Scientist: A lysine stands out at this site, with a nanobody leucine against it and an aspartate meeting its charge. It belongs to small ribosomal subunit protein bS6 from Candidatus Levybacteria.

The target sequence: MRKYQLTLVTKSSDSAKKKAIDSVKGMLKAAKIEKEEELGEKDLAYSIKRETKGFYTNYLFSADSLPAGFEKRLNADENVLRFLVIKL

The starting nanobody: QVQLQESGGGLVQPGGSLRLSCAASGSIFDLNLNGWYRQVPGKERELVATILDATSPSFADSARGRFTISRGNAKNTVYLQMNNLKPEDTAVYYCWSLDLQVDIEPTWGQGTQVTVSS

Co-folded model of the target and the binder:
């Protein structure tokens, strides 16, 4: 098993955040989510997808590997502004 | 644009401790992701620890329970406290920083040598 860290920046509205988080958790069903930490809403230095604020959530999870197409699906999610995956 | 300089490396006996410092110049530490990688010659760099937003640390399995990471925004410094050091911790330690607001590849420091030897 490998450990990963996902830092996720979503649109700040409650519905957009929930949709993005639900999508991430759906992709991570086979993984063990060891920590979920909501860091809150922060101003962005530049607008992303017309948003000036983003909601930051950090995940620590264990899996044998990242789900197929994990990054591609995050890149395509309209509610995801930025993300970073780090293999620990 | 961040510039990073490590310090605090050296020679230490097994079971000893070292505190590494990474001094940053530039802007944007509020939402910055910071951390430490290490590299043994001939191997790929491996993650040691990260800290997000000065409050959310994460550790590789090799470091968990022995190392701590902290960040002082007012001082623009990231610290790695390494305790109970083992010969396998011998490596060049690099601090790194990524500003998630800017979508840029990490900035790396020049590295500091840590040698654990009896």
């Amino acid at each position: 098993m490998r450990k990963y860290q996902l830092t996720l920046v979503t649109k700040s509205s409650d519905s957009a955040k929930k949709k993005a988080i639900d999508s991430v958790k759906g992709m991570l069903k086979a993984a063990k989510i060891e920590k979920e930490e909501e860091l809150g809403e922060k101003d962005l230095a530049y607008s992303i997808k017309r948003e000036t604020k983003g909601f930051y959530t950090n995940y620590l999870f264990s899996a044998d590997s990242l789900p197929a197409g994990f990054e591609k699906r995050l890149n395509a999610d309209e509610n995801v502004l930025r993300f970073l995956v780090i293999k620990l | 644009q961040v510039q990073l300089q490590e310090s605090g490396g050296g020679l230490v006996q097994p079971g000893g401790s070292l505190r590494l410092s990474c001094a940053a110049s530039g802007s944007i530490f509020d939402l910055n992701l910071n951390g430490w990688y290490r590299q043994v010659p001939g191997k790929e760099r491996e993650l040691v620890a990260t800290i997000l937003d000065a409050t959310s640390p994460s550790f590789a399995d090799s470091a968990r329970g022995r190392f701590t990471i902290s960040r002082g925004n007012a001082k623009n410094t990231v610290y790695l406290q390494m305790n109970n050091l083992k010969p396998e911790d011998t490596a060049v330690y690099y601090c790194w920083s990524l500003d998630l607001q800017v979508d840029i590849e990490p900035t790396w420091g020049q590295g500091t040598q840590v040698t654990v030897s009896s």

Colleague: That is target Lys42, counting sequentially along each chain rather than by an antibody scheme. The site is mostly strands, bordered by a loop carrying target Leu44, Ala45 and Tyr46. All structures and effects on binding here are computed estimates, untested by experiment.

Scientist: With that nanobody as the baseline, what does valine in place of Leu31 do in CDR1?

Colleague: The design is level by the score, so the baseline stays. Leucine rests against target Lys42; the shorter valine keeps that contact and adds target Tyr56, for no net gain.

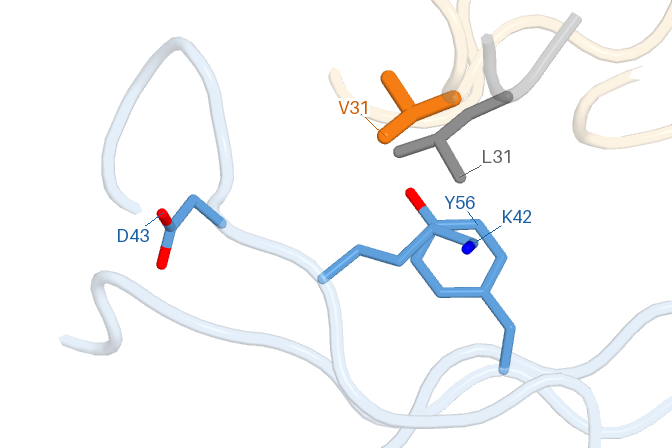
Valine replacing binder Leu31 near target Lys42 and Tyr56, with the old side chain gray, the new one orange and target residues blue. The close-ups each come from a single predicted structure, whose polar contacts are dashed; the description keeps to bonds found in a majority of the models.

Scientist: What about asparagine in place of Asp53 and leucine in place of Ser58 in CDR2, with glycine in place of Asp103 in CDR3?

Colleague: Again the score is about even, and nothing carries forward. Neutral Asn53 loses the salt bridge to target Lys42. Leu58 trades a hydrogen bond to target Gln5 for packing against Gln5, Leu60 and Leu88, while position 103 stays peripheral. Gains and losses may cancel.

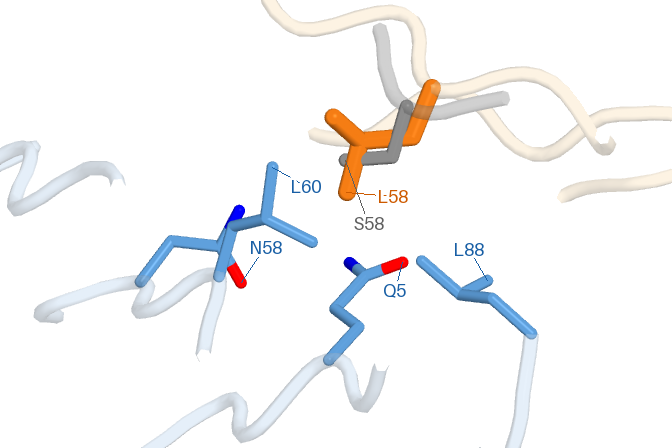
Leucine replacing binder Ser58, with target Gln5, Leu60 and Leu88.

Scientist: And glycine in place of Asp103 alone?

Colleague: That is superior by the score and becomes the baseline. Both residues only graze target Arg82, and binder Asp53 even loses its salt bridge, so the contacts don't explain it. Glycine may let CDR3 bend more comfortably.

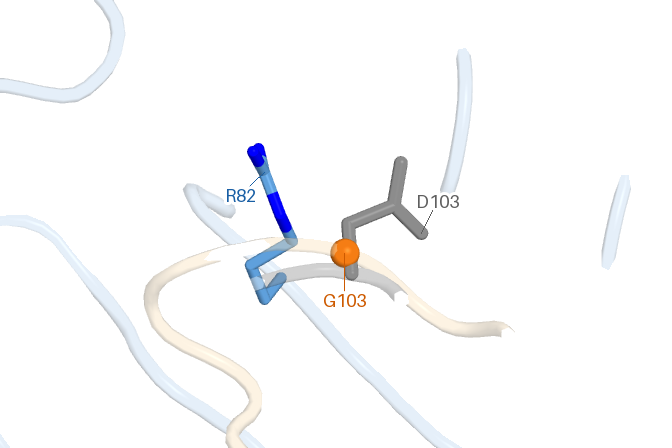
Glycine replacing binder Asp103, beside target Arg82.

Scientist: How does arginine in place of Gln101 fare in CDR3?

Colleague: It is inferior by the score, so glutamine stays. Glutamine lies against target Leu44 and Ala45 and hydrogen-bonds to the Ala45 backbone. Arginine still touches Ala45 and gains a backbone bond to target Arg82, but gives up the other two contacts. Binder Val102 also leaves target Tyr46.

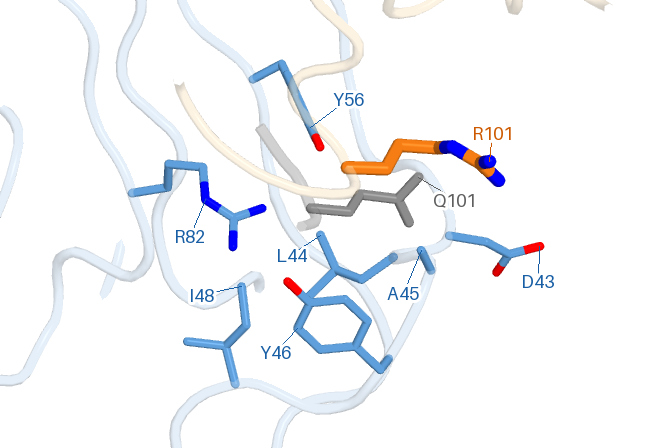
Arginine replacing binder Gln101, with target Leu44, Ala45, Tyr46 and Arg82.

Scientist: Suppose we combine tyrosine in place of Phe29, serine in place of Thr55 and glutamate in place of Gln101.

Colleague: The design is far inferior by the score and is dropped. It has no reliably modelled placement, so new contacts can't be read. Glutamate lacks the amide that donates to the target Ala45 backbone, but the other two changes, in CDR1 and CDR2, could also be responsible.

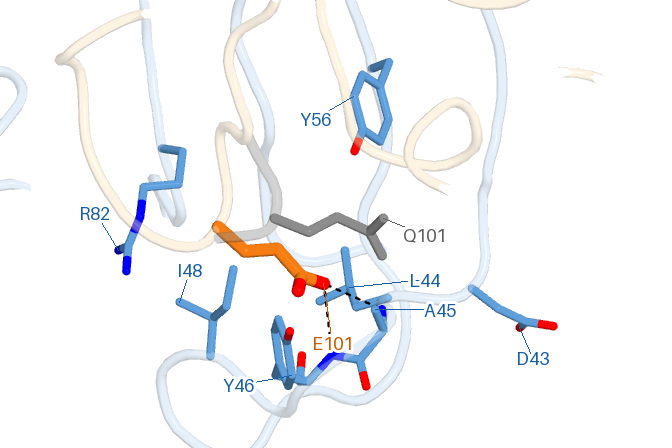
Glutamate replacing binder Gln101, with target Asp43, Leu44 and Ala45.

Scientist: What about isoleucine in place of Leu52, glycine in place of Ser58 and isoleucine in place of Val102?

Colleague: Together they are superior by the score, and all three enter the baseline. Ile52 keeps target Leu39 and Asn58 but leaves Thr7, and Gly58 gives up the bond to target Gln5. Ile102 stays against target Tyr46 and adds a backbone bond to Arg82. Meanwhile binder Phe29 settles against target Lys42, and binder Asp30 forms a salt bridge with it. No single change can take the credit.

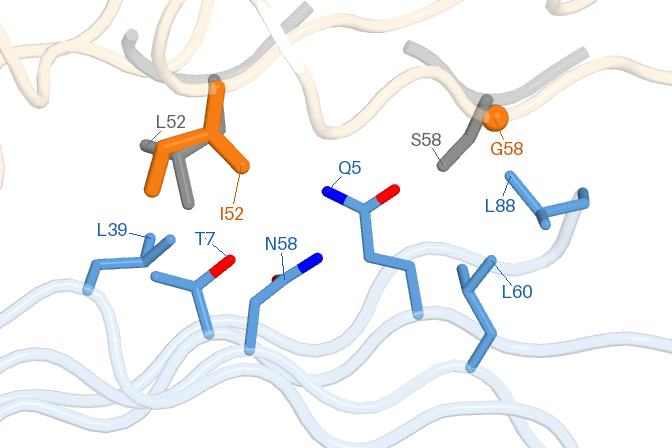
Isoleucine replacing binder Leu52 and glycine replacing Ser58, with target Gln5, Thr7, Leu39 and Asn58.

Scientist: On this baseline, what does arginine in place of Gln101 do?

Colleague: By the score, it is far inferior and is discarded. Glutamine's packing against target Leu44 and Ala45 gives way to a bond between backbones at Ala45, which needs no particular side chain. Neighbouring residues gain contacts, but binder Leu100 leaves target Val9 and binder Phe29 leaves target Lys42.

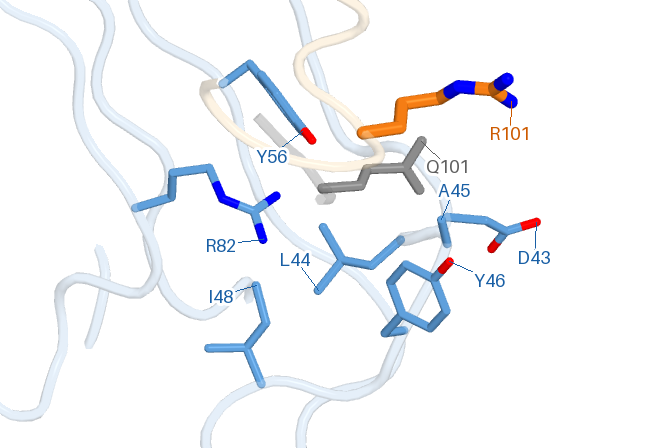
Arginine replacing binder Gln101, near target Leu44 and Ala45.

Scientist: And valine in place of Leu31 with serine in place of Asp53?

Colleague: This pair is superior by the score, and both are kept. Valine touches target Leu39, Lys42 and Tyr56, just as leucine does. Asp53 has no lasting partner by now, and serine merely brushes Leu39, while binder Thr55 gains a backbone bond to target Lys35. Shedding an unpaired charge may help, though serine is never tried alone.

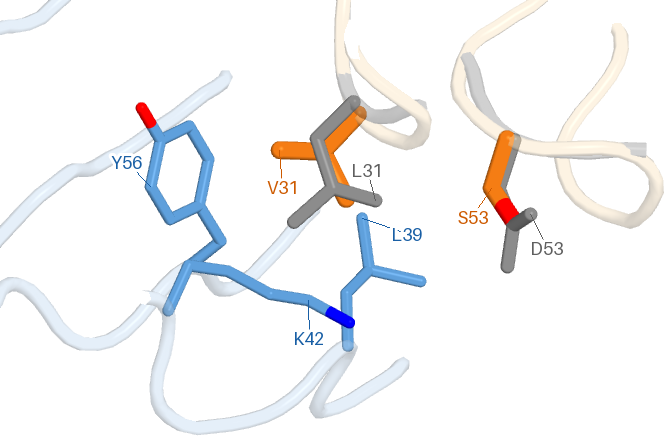
Valine replacing binder Leu31 and serine replacing Asp53, with target Leu39, Lys42 and Tyr56.

Scientist: With those in, how does arginine in place of Gln101 compare?

Colleague: It comes out inferior by the score, leaving the baseline as it is. Glutamine here lies along target Leu44, Ala45 and Tyr46; arginine keeps only Leu44 of that packing. It makes more bonds through its own backbone, but binder Ile102 loses target Tyr46. The longer, charged side chain seems to fit this loop less well.

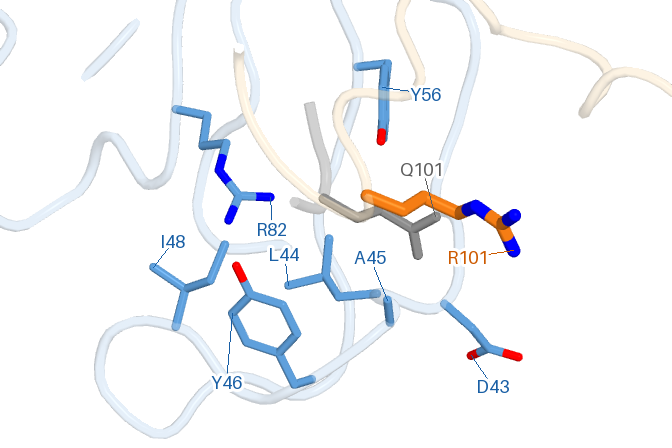
Arginine replacing binder Gln101, with target Leu44, Ala45, Tyr46 and Tyr56.

Scientist: What if valine in place of Leu33, in CDR1, accompanies arginine in place of Gln101?

Colleague: The result is inferior by the score, and neither is kept. Valine preserves leucine's contacts with target Thr7 and Leu84. Arginine lies against target Asp43 and Leu44, losing the packing with Ala45 and Tyr46. Since arginine alone is also inferior, this says little about valine.

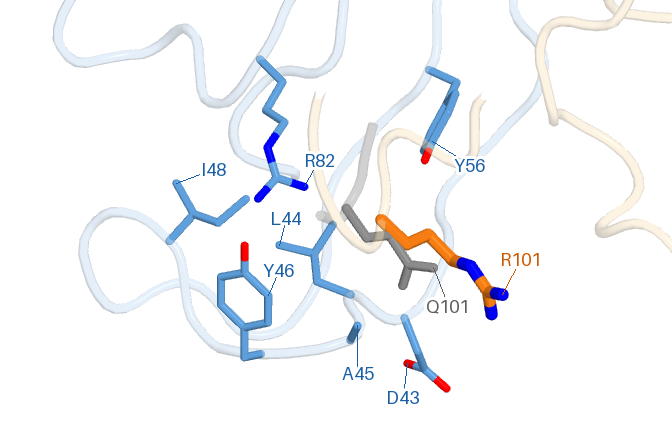
Arginine replacing binder Gln101, with target Asp43, Leu44, Ala45 and Tyr46.

Scientist: And glutamate in place of Thr55 with arginine in place of Gln101?

Colleague: Also inferior by the score, so the baseline holds. Glu55 keeps the backbone bond to target Lys35 but loses threonine's hydrogen bond to target Glu37, as expected when an acid replaces a hydroxyl. Arginine keeps none of glutamine's packing along the target loop.

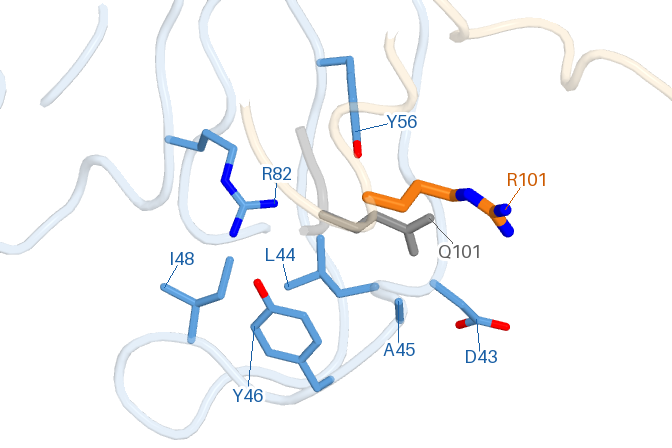
Arginine replacing binder Gln101, beside target Leu44, Ala45 and Tyr46.

Scientist: What happens with tyrosine in place of Phe29 and glutamine in place of Leu100?

Colleague: The score marks it far inferior, and it is set aside. The model finds no dependable way to seat it. In the baseline, Phe29 lies against target Lys42 and Tyr56, and Leu100 covers target Thr7, Val9 and Arg82. Both changes add polarity at packed positions. Tyr29 features in both poorly placed designs, which is suggestive but doesn't isolate it.

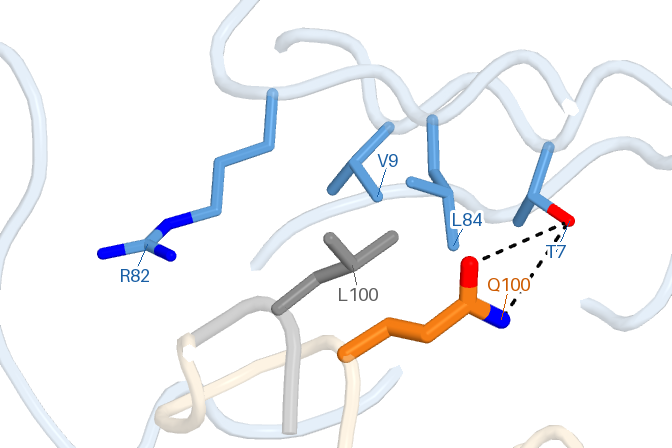
Glutamine replacing binder Leu100, with target Thr7, Val9 and Arg82.

Scientist: Take phenylalanine in place of Leu33, isoleucine in place of Leu98 and glutamine in place of Leu100.

Colleague: That design is far inferior by the score and goes no further. Phe33 keeps target Leu84 but trades Thr7 for Gln5 and Ile86, while Ile98 stays on Leu84. Gln100 hydrogen-bonds to target Thr7 but loses the packing against Val9 and Arg82. A polar bond may be poor payment for that cover, though the bulky ring could matter too.

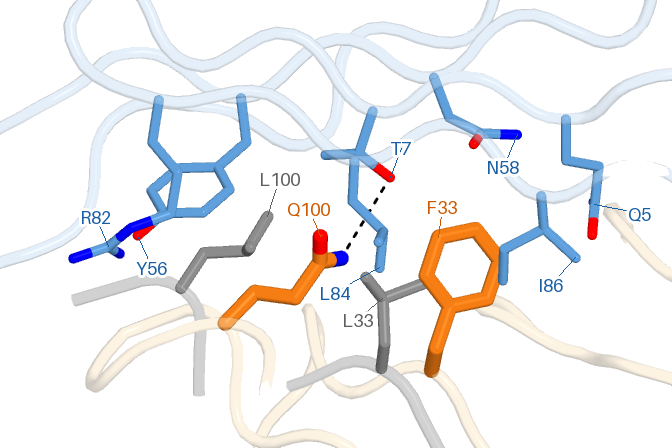
Glutamine replacing binder Leu100 and phenylalanine replacing Leu33, with target Gln5, Thr7, Arg82, Leu84 and Ile86.

Scientist: What about just valine in place of Leu98, in CDR3?

Colleague: Valine is superior by the score and joins the baseline. It touches target Leu84 as leucine does, and the binder's framework Leu47 regains contact with target Ile86. A shorter hydrophobic side chain may let the two surfaces settle together.

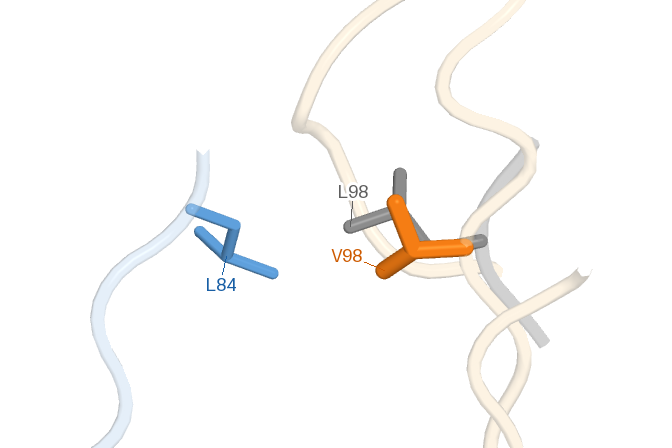
Valine replacing binder Leu98, beside target Leu84.

Scientist: How about leucine in place of Asp30, in CDR1?

Colleague: It is far inferior by the score, so aspartate stays. The salt bridge to target Lys42 disappears, and leucine finds no partner. Binder Phe29 also leaves target Lys42 and Tyr56, and binder Val31 leaves target Leu39. The charge pair appears to hold this stretch of CDR1 in position.

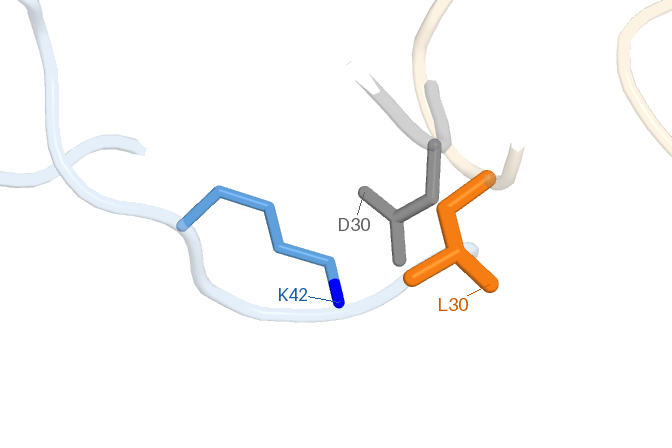
Leucine replacing binder Asp30, near target Lys42.

Scientist: And asparagine in place of Ser53, tyrosine in place of Phe59 and alanine in place of Val98?

Colleague: By the score these are far inferior, and none is kept. Asn53 makes fuller contact with target Leu39, and position 59 still only skims target Leu88. Alanine loses target Leu84, presumably being too short, and binder Phe29 loses both its partners. The blame can't be divided.

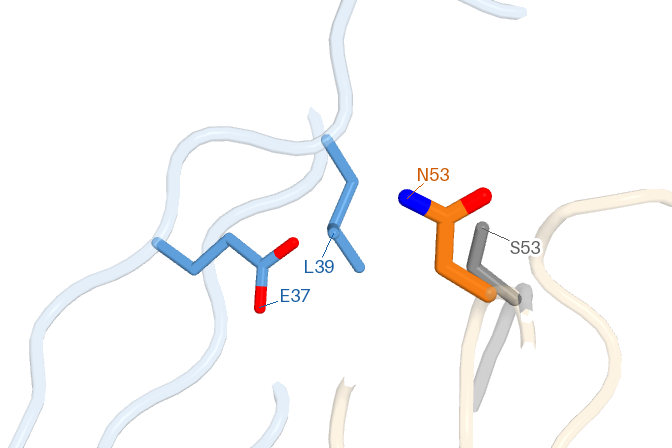
Asparagine replacing binder Ser53, with target Glu37 and Leu39.

Scientist: What of arginine in place of Phe29, tyrosine in place of Ser53 and tryptophan in place of Gly103?

Colleague: The combination is far inferior by the score and is dropped. Tryptophan spreads over target Val9, Arg82, Phe83 and Leu84, which glycine cannot do, but neither Arg29 nor Tyr53 holds a contact. Arginine removes the ring from target Lys42 and Tyr56 and may be repelled by the lysine. Tryptophan's own effect is unknown.

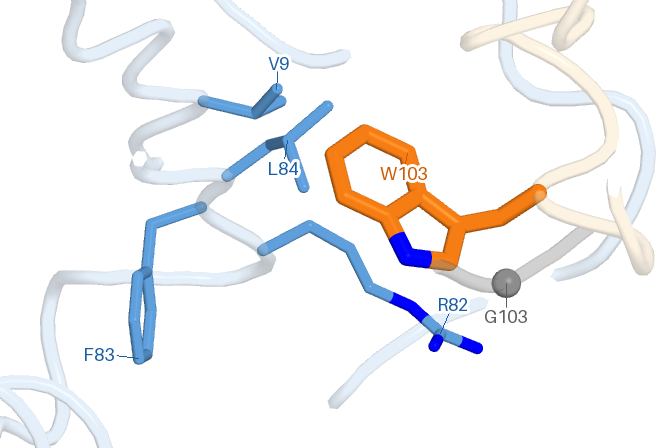
Tryptophan replacing binder Gly103, with target Val9, Arg82, Phe83 and Leu84.

Scientist: What does threonine in place of Ile104 do in CDR3?

Colleague: The score is essentially unchanged, so isoleucine remains. Both rest against target Arg82, and threonine also touches target Leu84. This position seems to tolerate a smaller, polar branched residue.

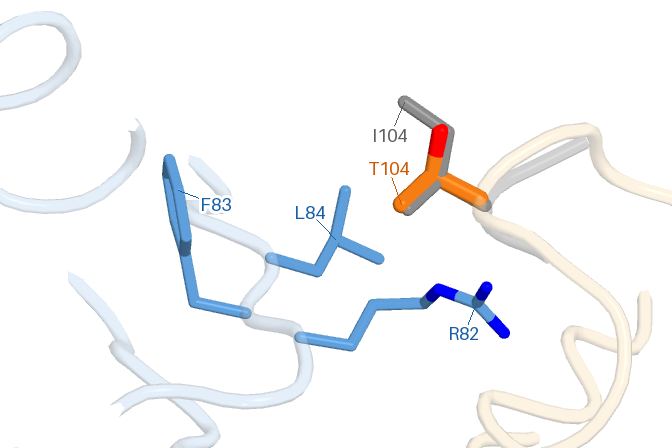
Threonine replacing binder Ile104, with target Arg82 and Leu84.

Scientist: And phenylalanine in place of Gly58?

Colleague: That is far inferior by the score, and glycine stays. The ring reaches target Gln5, Lys35 and Leu60, where glycine hardly makes contact. But binder Leu47 loses target Ile86, binder Thr55 its bond to target Lys35, and binder Arg64 its packing against target Lys3. The ring may prop the surfaces apart.

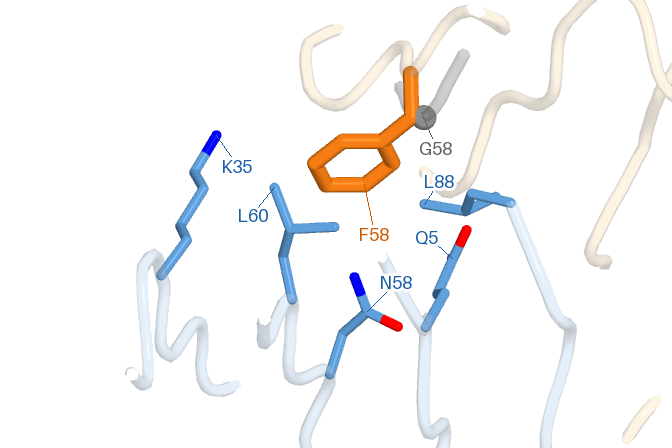
Phenylalanine replacing binder Gly58, with target Gln5, Lys35 and Leu60.

Scientist: Which design is best overall?

Colleague: The one carrying Val31, Ile52, Ser53, Gly58, Val98, Ile102 and Gly103. It is far superior to the start by the score, with a confidently predicted interface.

Its sequence: QVQLQESGGGLVQPGGSLRLSCAASGSIFDVNLNGWYRQVPGKERELVATIISATSPGFADSARGRFTISRGNAKNTVYLQMNNLKPEDTAVYYCWSVDLQIGIEPTWGQGTQVTVSS

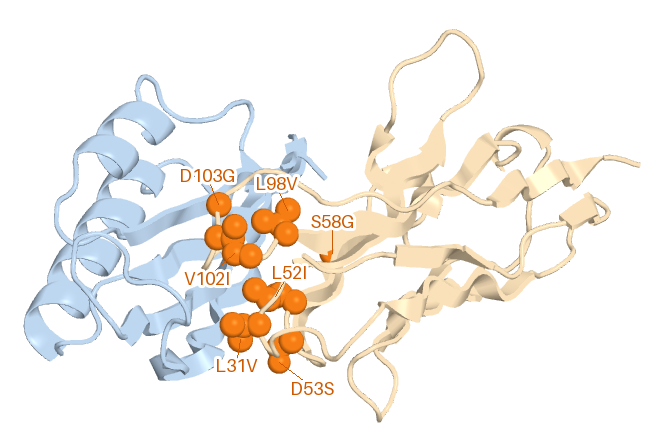
The final complex, with the target pale blue, the binder pale orange and side chains that differ from the start as orange spheres.

Scientist: So what does this target want from a binder?

Colleague: The predictions favor an acid at binder position 30 to pair with target Lys42, flanked by Phe29 and Val31 against Lys42 and Tyr56. They favor aliphatic side chains over the strands: binder Leu33 and Val98 on target Leu84, binder Leu100 on target Thr7 and Val9, and binder Ile52 on target Leu39. Binder Leu47 and Trp96 cover target Ile86, while binder hydroxyls at 50, 55 and 56 bond to target Gln5 and Glu37. Along the target loop, they favor binder Gln101 bonding to the Ala45 backbone, with binder Ile102 against Tyr46.

They also favor small residues at binder positions 53, 58 and 103, though only Gly103 is isolated as a gain. They argue against arginine at 101, a ring at 58 and losing the acid at 30, and less certainly against polar replacements at 29 and 100 or alanine at 98. Added contacts are not expected to strengthen binding when they come at the cost of these.